# Reshaping a minibinder against a sigma-70 family RNA polymerase sigma factor

The target, a sigma-70 family RNA polymerase sigma factor from Eubacteriales, or possibly one domain of it: MENTLCDRSCFNREAALDRMRQVMCNELTDWQREVLQAVYFEGKTQAELANEYGKNRSTICRTLRRAEDRLRRFLKY

The starting design, a 79-residue minibinder: SEEEDEKEQLIRKAIRIRVKIYIAIQFARQGEMSVEELEEILEEASKIYEEVKDVDEESAELLKIYMEALEDVIEEMKQ

Folding the sequences together gives this model.
């Protein structure tokens, strides 16, 4: 019986998740992470989030764009 | 060009769903997600995968890895 149930693809999955964790923790601001979670995971609209934090919707839009740009830069693989 | 802009938007869409998957897995490991919620995210990811697989191979390959990680978590929760 094999000692693990994982092959190389399972190892690659753990590496990918760890890379995302590193980028989320080290390359995004706290604000950028909060906005990403609220909009892309919790499903709040940009307008709802702007109202909640007393900010312009354009500020939320730029925050998302900058976070996505940093994700793209640091998650090239 | 407009074709490159459309490709760029699909690449961003693939990154967004990878982020959603990552966050969902973290909450699932804390016991804060249901199997049904994870399956809905997997279905969303599958649709995006179909949109991107013929447009940008690297984005599709990366998304597939995250989808497989999500499938592993769902399988573990069903045991």
């Amino acid at each position: 019986m094999e000692n693990t149930l994982c092959d190389r693809s399972c190892f690659n999955r753990e590496a990918a998740l760890d890379r995302m964790r590193q980028v989320m923790c080290n390359e995004l601001t706290d604000w950028q992470r909060e906005v990403l979670q609220a909009v892309y995971f919790e499903g709040k609209t940009q307008a709802e989030l702007a109202n909640e934090y007393g900010k312009n919707r354009s500020t939320i839009c730029r925050t998302l764009r900058r976070a996505e740009d940093r994700l793209r830069r640091f998650l090239k693989y | 060009s407009e074709e490159e802009d459309e490709k760029e938007q699909l690449i961003r869409k693939a990154i967004r769903i990878r982020v959603k998957i990552y966050i969902a897995i973290q909450f699932a490991r804390q016991g804060e997600m249901s199997v049904e919620e994870l399956e809905e995210i997997l279905e969303e990811a599958s649709k995006i995968y179909e949109e991107v697989k013929d447009v940008d191979e690297e984005s599709a390959e990366l998304l597939k890895i995250y989808m497989e990680a999500l499938e592993d978590v769902i399988e573990e929760m069903k045991q």

The site is mostly helical. Target Leu17, Met20, Met24, Phe41 and Leu71 offer nonpolar surface, while target Arg13, Glu14, Glu68, Asp69 and Arg72 supply charges. The binder meets them mainly through its first and third helices. Every structure and binding outcome here comes from computation, with no experimental measurement behind it.

Each variant is built from and compared with the best design so far, called the incumbent.

## Isoleucine 15 to leucine

Here's the takeaway for this swap: predicted binding improves. In the binder's first helix, Ile15 rests against target Leu71 and Arg72. Leucine keeps both neighbours and also reaches target Glu68. Moving the side chain's branch away from the backbone may improve the fit, and leucine generally suits helices better. This variant becomes the incumbent.

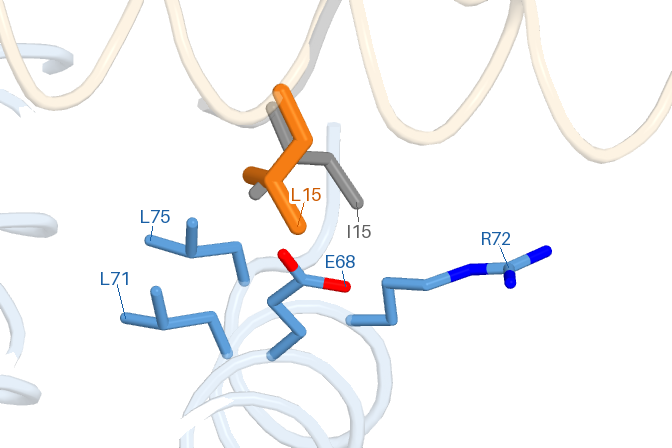
Isoleucine 15 to leucine, with the old side chain in gray, the new one in orange, and target Glu68, Leu71, Arg72 and Leu75 in blue. The close-ups each come from a single predicted structure, whose polar contacts are dashed; the text follows the consensus of the predictions, so the two can differ.

## Tyrosine 66 to tryptophan

This variant is predicted to associate far less readily than the incumbent. Binder Tyr66, in the third helix, lies against target Ala16, Leu17 and Met20 and hydrogen-bonds to the Ala16 backbone. Tryptophan keeps that packing but bonds to the backbone of target Tyr77 instead. Binder Ile65 also loses target Arg13, and binder Ala69 loses target Leu17, suggesting that the larger ring unseats the helix. Tyrosine stays.

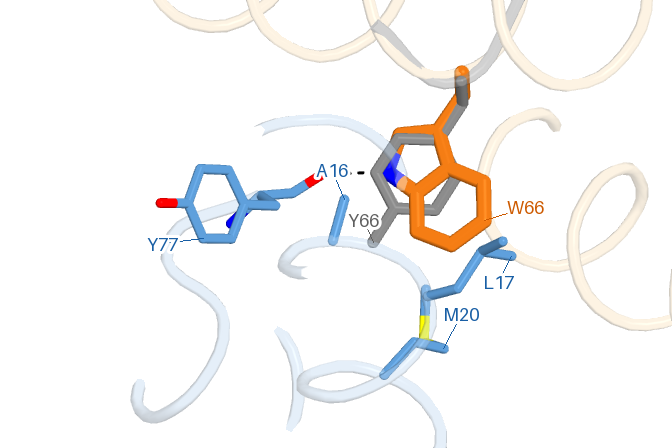
Tyrosine 66 to tryptophan, beside target Ala16, Leu17, Met20 and Tyr77.

## Isoleucine 23 to leucine, phenylalanine 27 to tyrosine, leucine 62 to glutamine, glutamate 68 to methionine

Honestly, this variant looks like a wash in the predictions. Binder Leu23 keeps isoleucine's partners, while Tyr27 and Gln62 add hydrogen bonds to target Gln37 and Tyr77, respectively. However, binder Met68 gives up a salt bridge to target Arg13, and binder Val19 and Tyr22 lose target Met24. Gains and losses may cancel, and the incumbent stands.

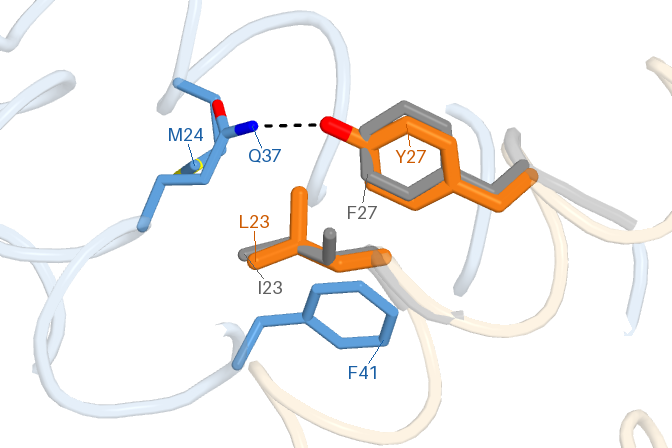
Isoleucine 23 to leucine and phenylalanine 27 to tyrosine, with target Met24, Gln37 and Phe41.

## Glutamate 68 to glycine

The takeaway here is that predicted binding holds steady. Binder Glu68 forms a salt bridge with target Arg13, which glycine hardly reaches. The bridge appears dispensable, perhaps because binder Asp72 pairs with the same arginine. The incumbent is unchanged.

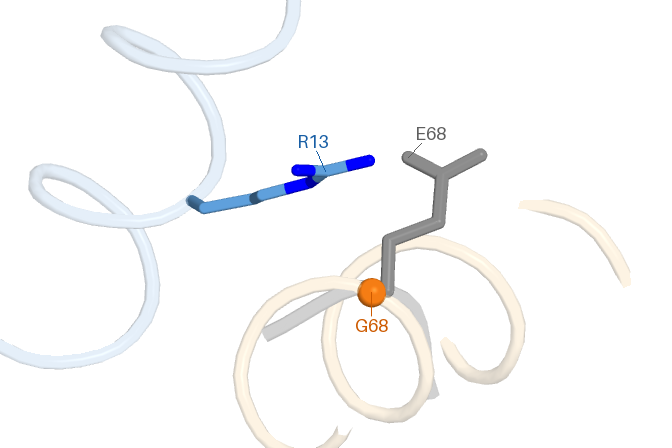
Glutamate 68 to glycine, opposite target Arg13.

## Arginine 12 to lysine, arginine 18 to tryptophan, leucine 62 to methionine, isoleucine 65 to leucine

The target is expected to bind this variant less readily than the incumbent. Binder Arg12 forms salt bridges with target Glu68 and Asp69, and the shorter lysine makes neither. At target Tyr77, binder Trp18 replaces a backbone hydrogen bond with packing, and Met62 loses leucine's contact. Binder Leu65 adds target Asn12. The lost bridges are a plausible cause, though no swap is tested alone. None is kept.

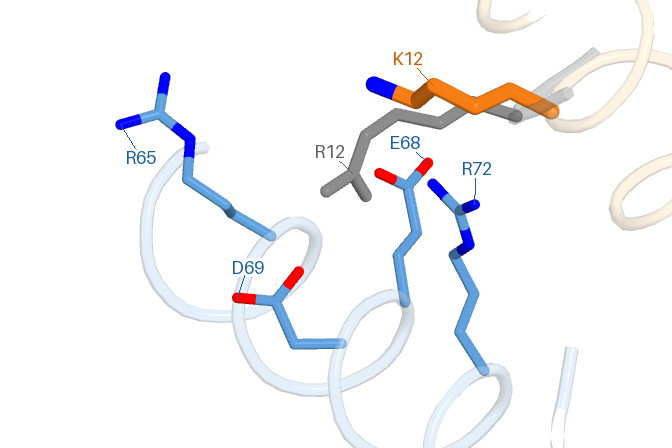
Arginine 12 to lysine, near target Arg65, Glu68, Asp69 and Arg72.

## Methionine 33 to tryptophan

Frankly, the modelled mutant looks like a large step backward. From a binder loop, either side chain touches target Phe41, but with tryptophan present, binder Lys20 loses its own contact with that ring. The rigid indole may crowd a spot that flexible methionine can fit. Methionine stays.

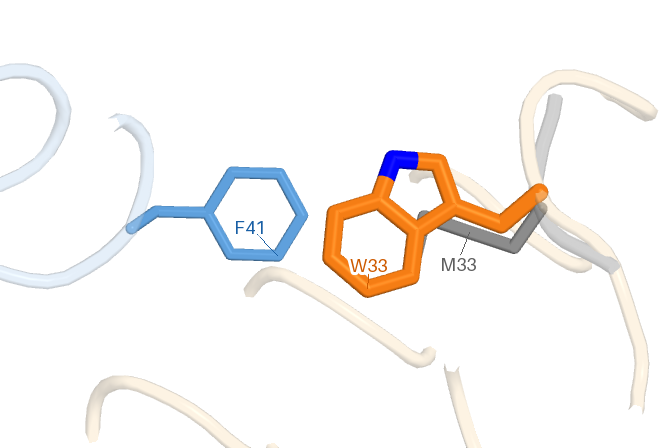
Methionine 33 to tryptophan, beside target Phe41.

## Glutamate 68 to methionine

Here's the takeaway for methionine at this position: computed binding is about the same. Binder Met68 leans on target Arg13 without glutamate's salt bridge, and binder Asp72 gains packing against that arginine. Together with the glycine result, this suggests that neither charge nor bulk matters much here. The swap is not kept.

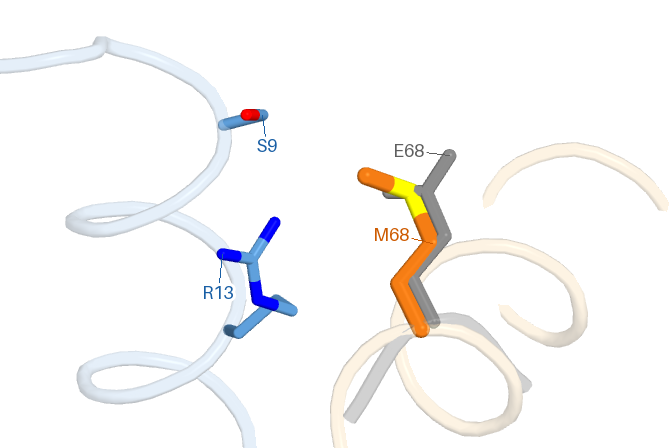
Glutamate 68 to methionine, with target Ser9 and Arg13.

## Arginine 16 to lysine, alanine 24 to tryptophan, isoleucine 25 to phenylalanine, glutamate 58 to phenylalanine

This variant is predicted to associate much less readily than the incumbent. Binder Lys16 loses arginine's hydrogen bond to target Tyr40 and salt bridge to target Glu68. Binder Trp24 engages target Tyr40 and Phe41, Phe25 keeps target Leu17, and Phe58 meets target Lys76 and Tyr77. Neighbouring contacts also shift. The added aromatic surface apparently cannot offset the lost polar bonds or possible crowding, and the incumbent remains.

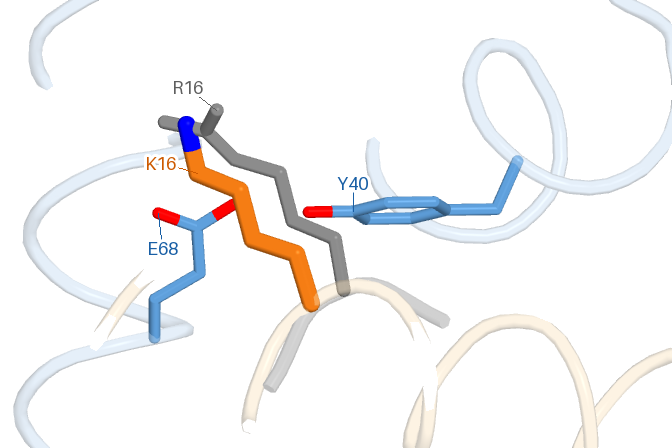
Arginine 16 to lysine, near target Tyr40 and Glu68.

## Arginine 18 to methionine, isoleucine 23 to phenylalanine, glutamate 58 to proline, glutamate 68 to glycine

Honestly, this variant looks like an improvement in predicted binding. Binder Phe23 keeps isoleucine's contacts with target Gln37 and Phe41 and extends to target Met24 and Leu36, plausibly filling nonpolar space. Binder Met18 trades a hydrogen bond to the backbone of target Tyr77 for packing against that residue, which binder Pro58 now touches too.

Binder Gly68 drops the bridge to target Arg13, a swap that makes little difference alone. The gain therefore probably lies among the other three, although their shares are unknown. All four carry forward in the new incumbent.

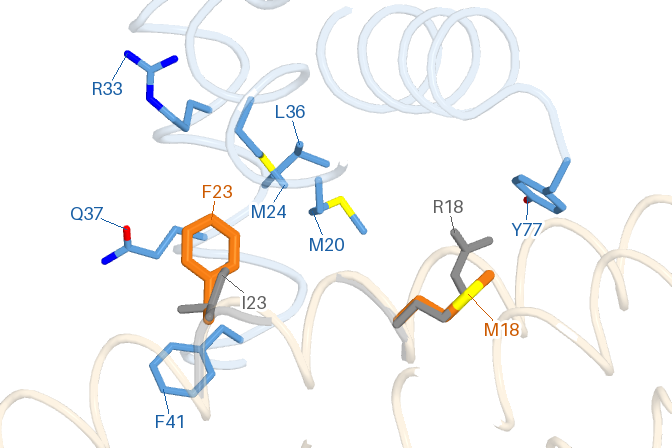
Isoleucine 23 to phenylalanine and arginine 18 to methionine, with target residues including Met24, Leu36, Gln37, Phe41 and Tyr77.

## Tyrosine 22 to phenylalanine, phenylalanine 23 to tyrosine, tyrosine 66 to methionine, aspartate 72 to isoleucine

The takeaway for these swaps is that predicted binding deteriorates sharply. Binder Phe22 keeps tyrosine's partners, but Tyr23 loses target Leu36. Binder Met66 retains only target Met20, giving up the backbone hydrogen bond, and binder Ile72 cannot form a salt bridge with target Arg13. Several losses probably add up, and the variant is set aside.

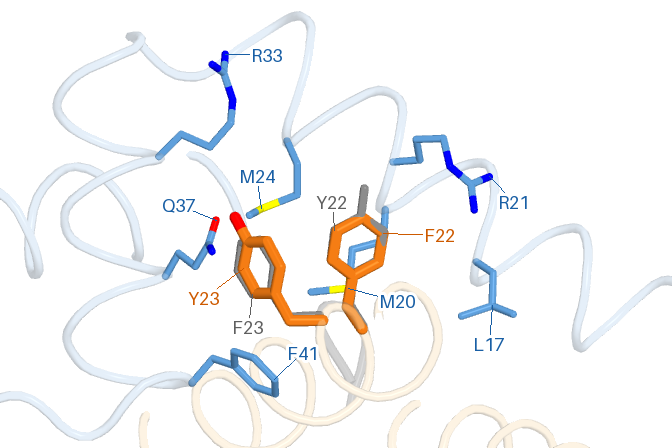
Phenylalanine 23 to tyrosine and tyrosine 22 to phenylalanine, with target residues including Met20, Arg21, Met24, Gln37 and Phe41.

## Glutamate 8 to lysine, arginine 16 to glutamate, alanine 24 to methionine, isoleucine 25 to valine

In the model, this variant associates less readily than the incumbent. The charge reversals break the salt bridges from binder Glu8 to target Arg72 and from binder Arg16 to target Glu68. Binder Arg12 also loses target Asp69. Binder Met24 and Val25 preserve the contacts with target Phe41 and Leu17, so mismatched charge is the likelier explanation. The incumbent stands.

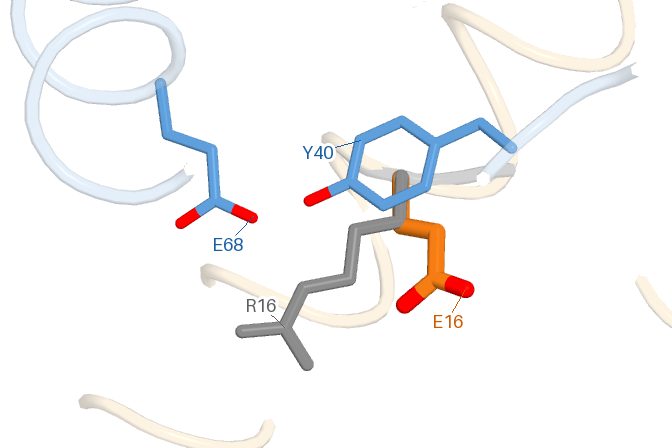
Arginine 16 to glutamate, beside target Tyr40 and Glu68.

## Arginine 29 to lysine

This mutant looks like a wash for predicted affinity. Binder Arg29, late in the first helix, forms a salt bridge with target Glu14, whereas lysine finds no lasting partner. The bridge seems to contribute little, as is common when water competes for the charges. Arginine stays.

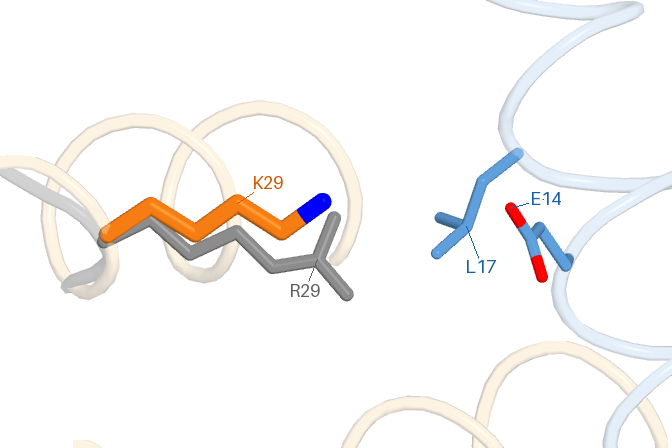
Arginine 29 to lysine, with target Glu14 and Leu17.

## Serine 59 to tyrosine

Here's the takeaway for this third-helix swap: computed binding deteriorates. Binder Ser59 only grazes target Tyr77, and tyrosine merely brushes target Arg72 and Lys76. Binder Ile11 gains a contact with target Arg72. These contacts do not explain the decline, and serine is retained.

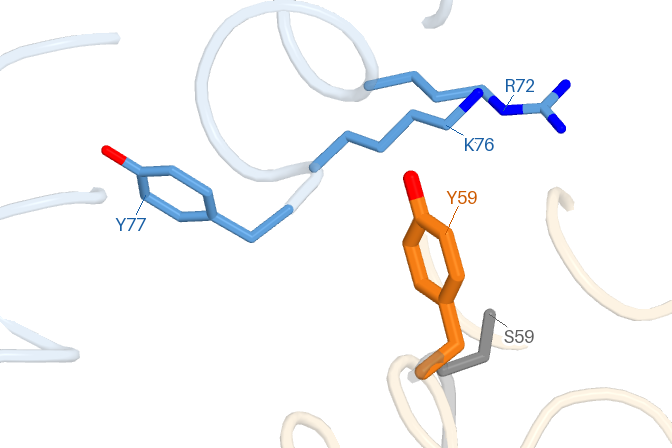
Serine 59 to tyrosine, near target Arg72, Lys76 and Tyr77.

## Methionine 33 to valine

This variant is expected to associate about as readily as the incumbent. Binder Met33 rests on target Phe41, which the shorter valine scarcely reaches. Set beside the tryptophan result, this suggests that the loop tolerates a lost contact better than added bulk. The incumbent keeps methionine.

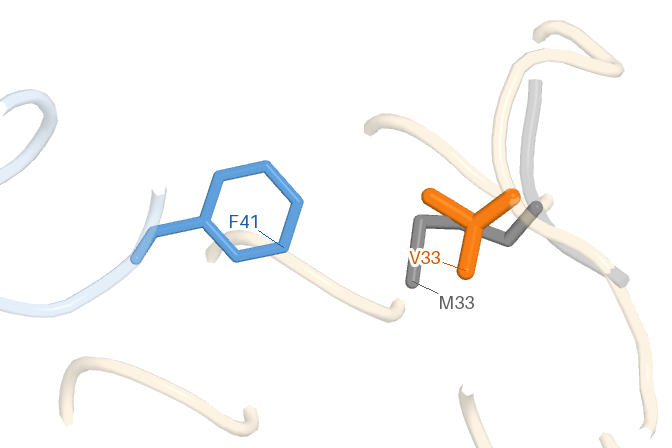
Methionine 33 to valine, beside target Phe41.

## Methionine 18 to lysine, phenylalanine 23 to isoleucine, phenylalanine 27 to lysine, glycine 68 to glutamate

Honestly, the prediction makes this variant look like a step backward. Binder Lys18 nearly loses target Tyr77, Ile23 no longer reaches target Met24 or Leu36, and Lys27 loses target Gln37. Binder Glu68 restores the salt bridge to target Arg13, but that apparently cannot make up for thinner packing along the first helix. Nothing carries forward.

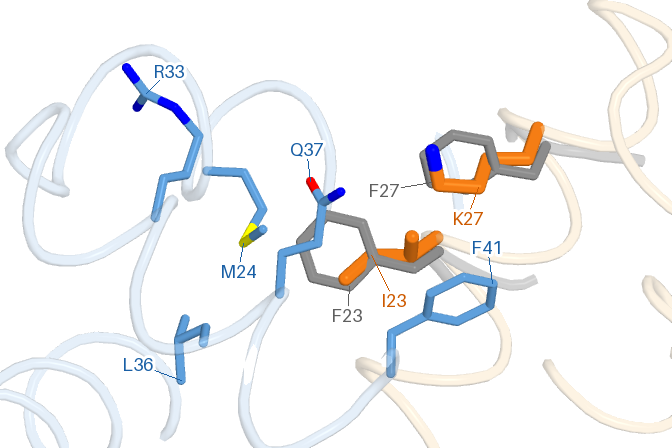
Phenylalanine 23 to isoleucine and phenylalanine 27 to lysine, with target Met24, Arg33, Leu36, Gln37 and Phe41.

## Methionine 18 to isoleucine, alanine 24 to proline, isoleucine 25 to methionine, tyrosine 66 to tryptophan

The takeaway for this set is that predicted binding deteriorates greatly. Binder Ile18 loses target Tyr77, Met25 loses target Leu17, and Trp66 again lacks the hydrogen bond to target Ala16. Binder Pro24 still touches target Phe41 but may distort the first helix. Tryptophan is already costly alone, so the other swaps' effects are uncertain. The incumbent remains.

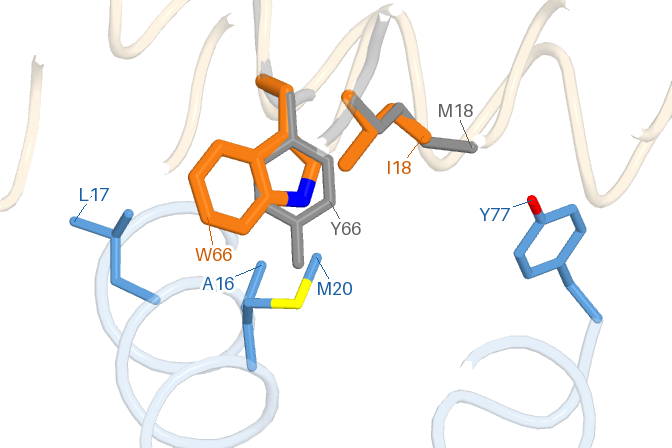
Tyrosine 66 to tryptophan and methionine 18 to isoleucine, with target Ala16, Leu17, Met20 and Tyr77.

## Arginine 12 to tyrosine, tyrosine 22 to phenylalanine, proline 58 to threonine, tyrosine 66 to phenylalanine

The target is predicted to bind this variant far less readily than the incumbent. Binder Tyr12 lies against target Glu68 and Arg72 but forfeits arginine's salt bridges, and binder Thr58 only skims target Tyr77. Both new phenylalanines preserve their packing, yet binder Phe66 has no hydroxyl to bond with target Ala16. The polar losses are likely contributors, though their effects cannot be separated. These swaps are dropped.

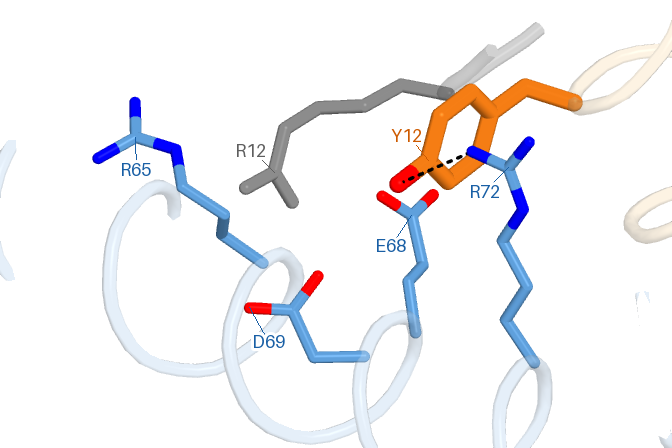
Arginine 12 to tyrosine, near target Arg65, Glu68, Asp69 and Arg72.

## The resulting design

The best design overall: SEEEDEKEQLIRKALRIMVKIYFAIQFARQGEMSVEELEEILEEASKIYEEVKDVDEPSAELLKIYMGALEDVIEEMKQ

It carries isoleucine 15 to leucine, arginine 18 to methionine, isoleucine 23 to phenylalanine, glutamate 58 to proline and glutamate 68 to glycine. Its predicted binding is far better than the starting design's, and its interface is modelled with confidence.

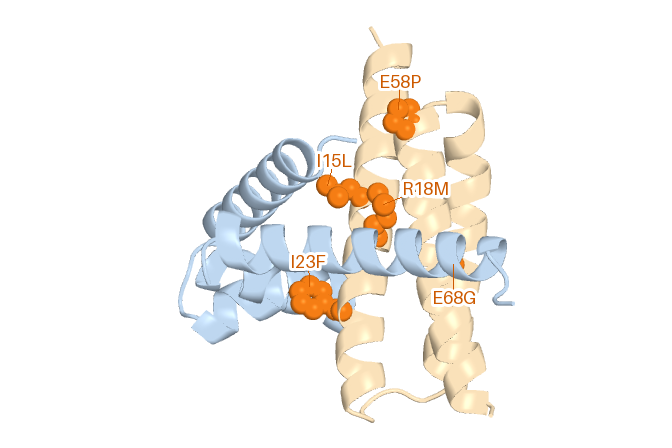
The whole final complex, with the target in pale blue, the binder in pale orange and side chains that differ from the start as orange spheres.

## What this target wants from a binder

The predictions favor well-fitted nonpolar side chains along the binder's first helix. Leu15, against target Leu71 and Arg72, has the most direct support. Binder Phe23, reaching target Met24 and Leu36, is favored as part of a group with Met18 and Pro58, which meet target Tyr77.

They also favor keeping particular polar contacts. Binder Tyr66 combines ring packing with a hydrogen bond to the backbone of target Ala16, and every variant replacing it fares far worse, though only tryptophan is tested alone. Arginines at binder positions 12 and 16 appear to suit the acidic patch of target Glu68 and Asp69, on evidence from combined swaps.

Binder position 68 tolerates glutamate, glycine or methionine, position 29 accepts lysine, and position 33 accepts valine. The predictions argue against tryptophan at binder positions 33 and 66, tyrosine at 59 and, more tentatively, reversed charges at 8 and 16 or lysines in place of the nonpolar residues at 18 and 27.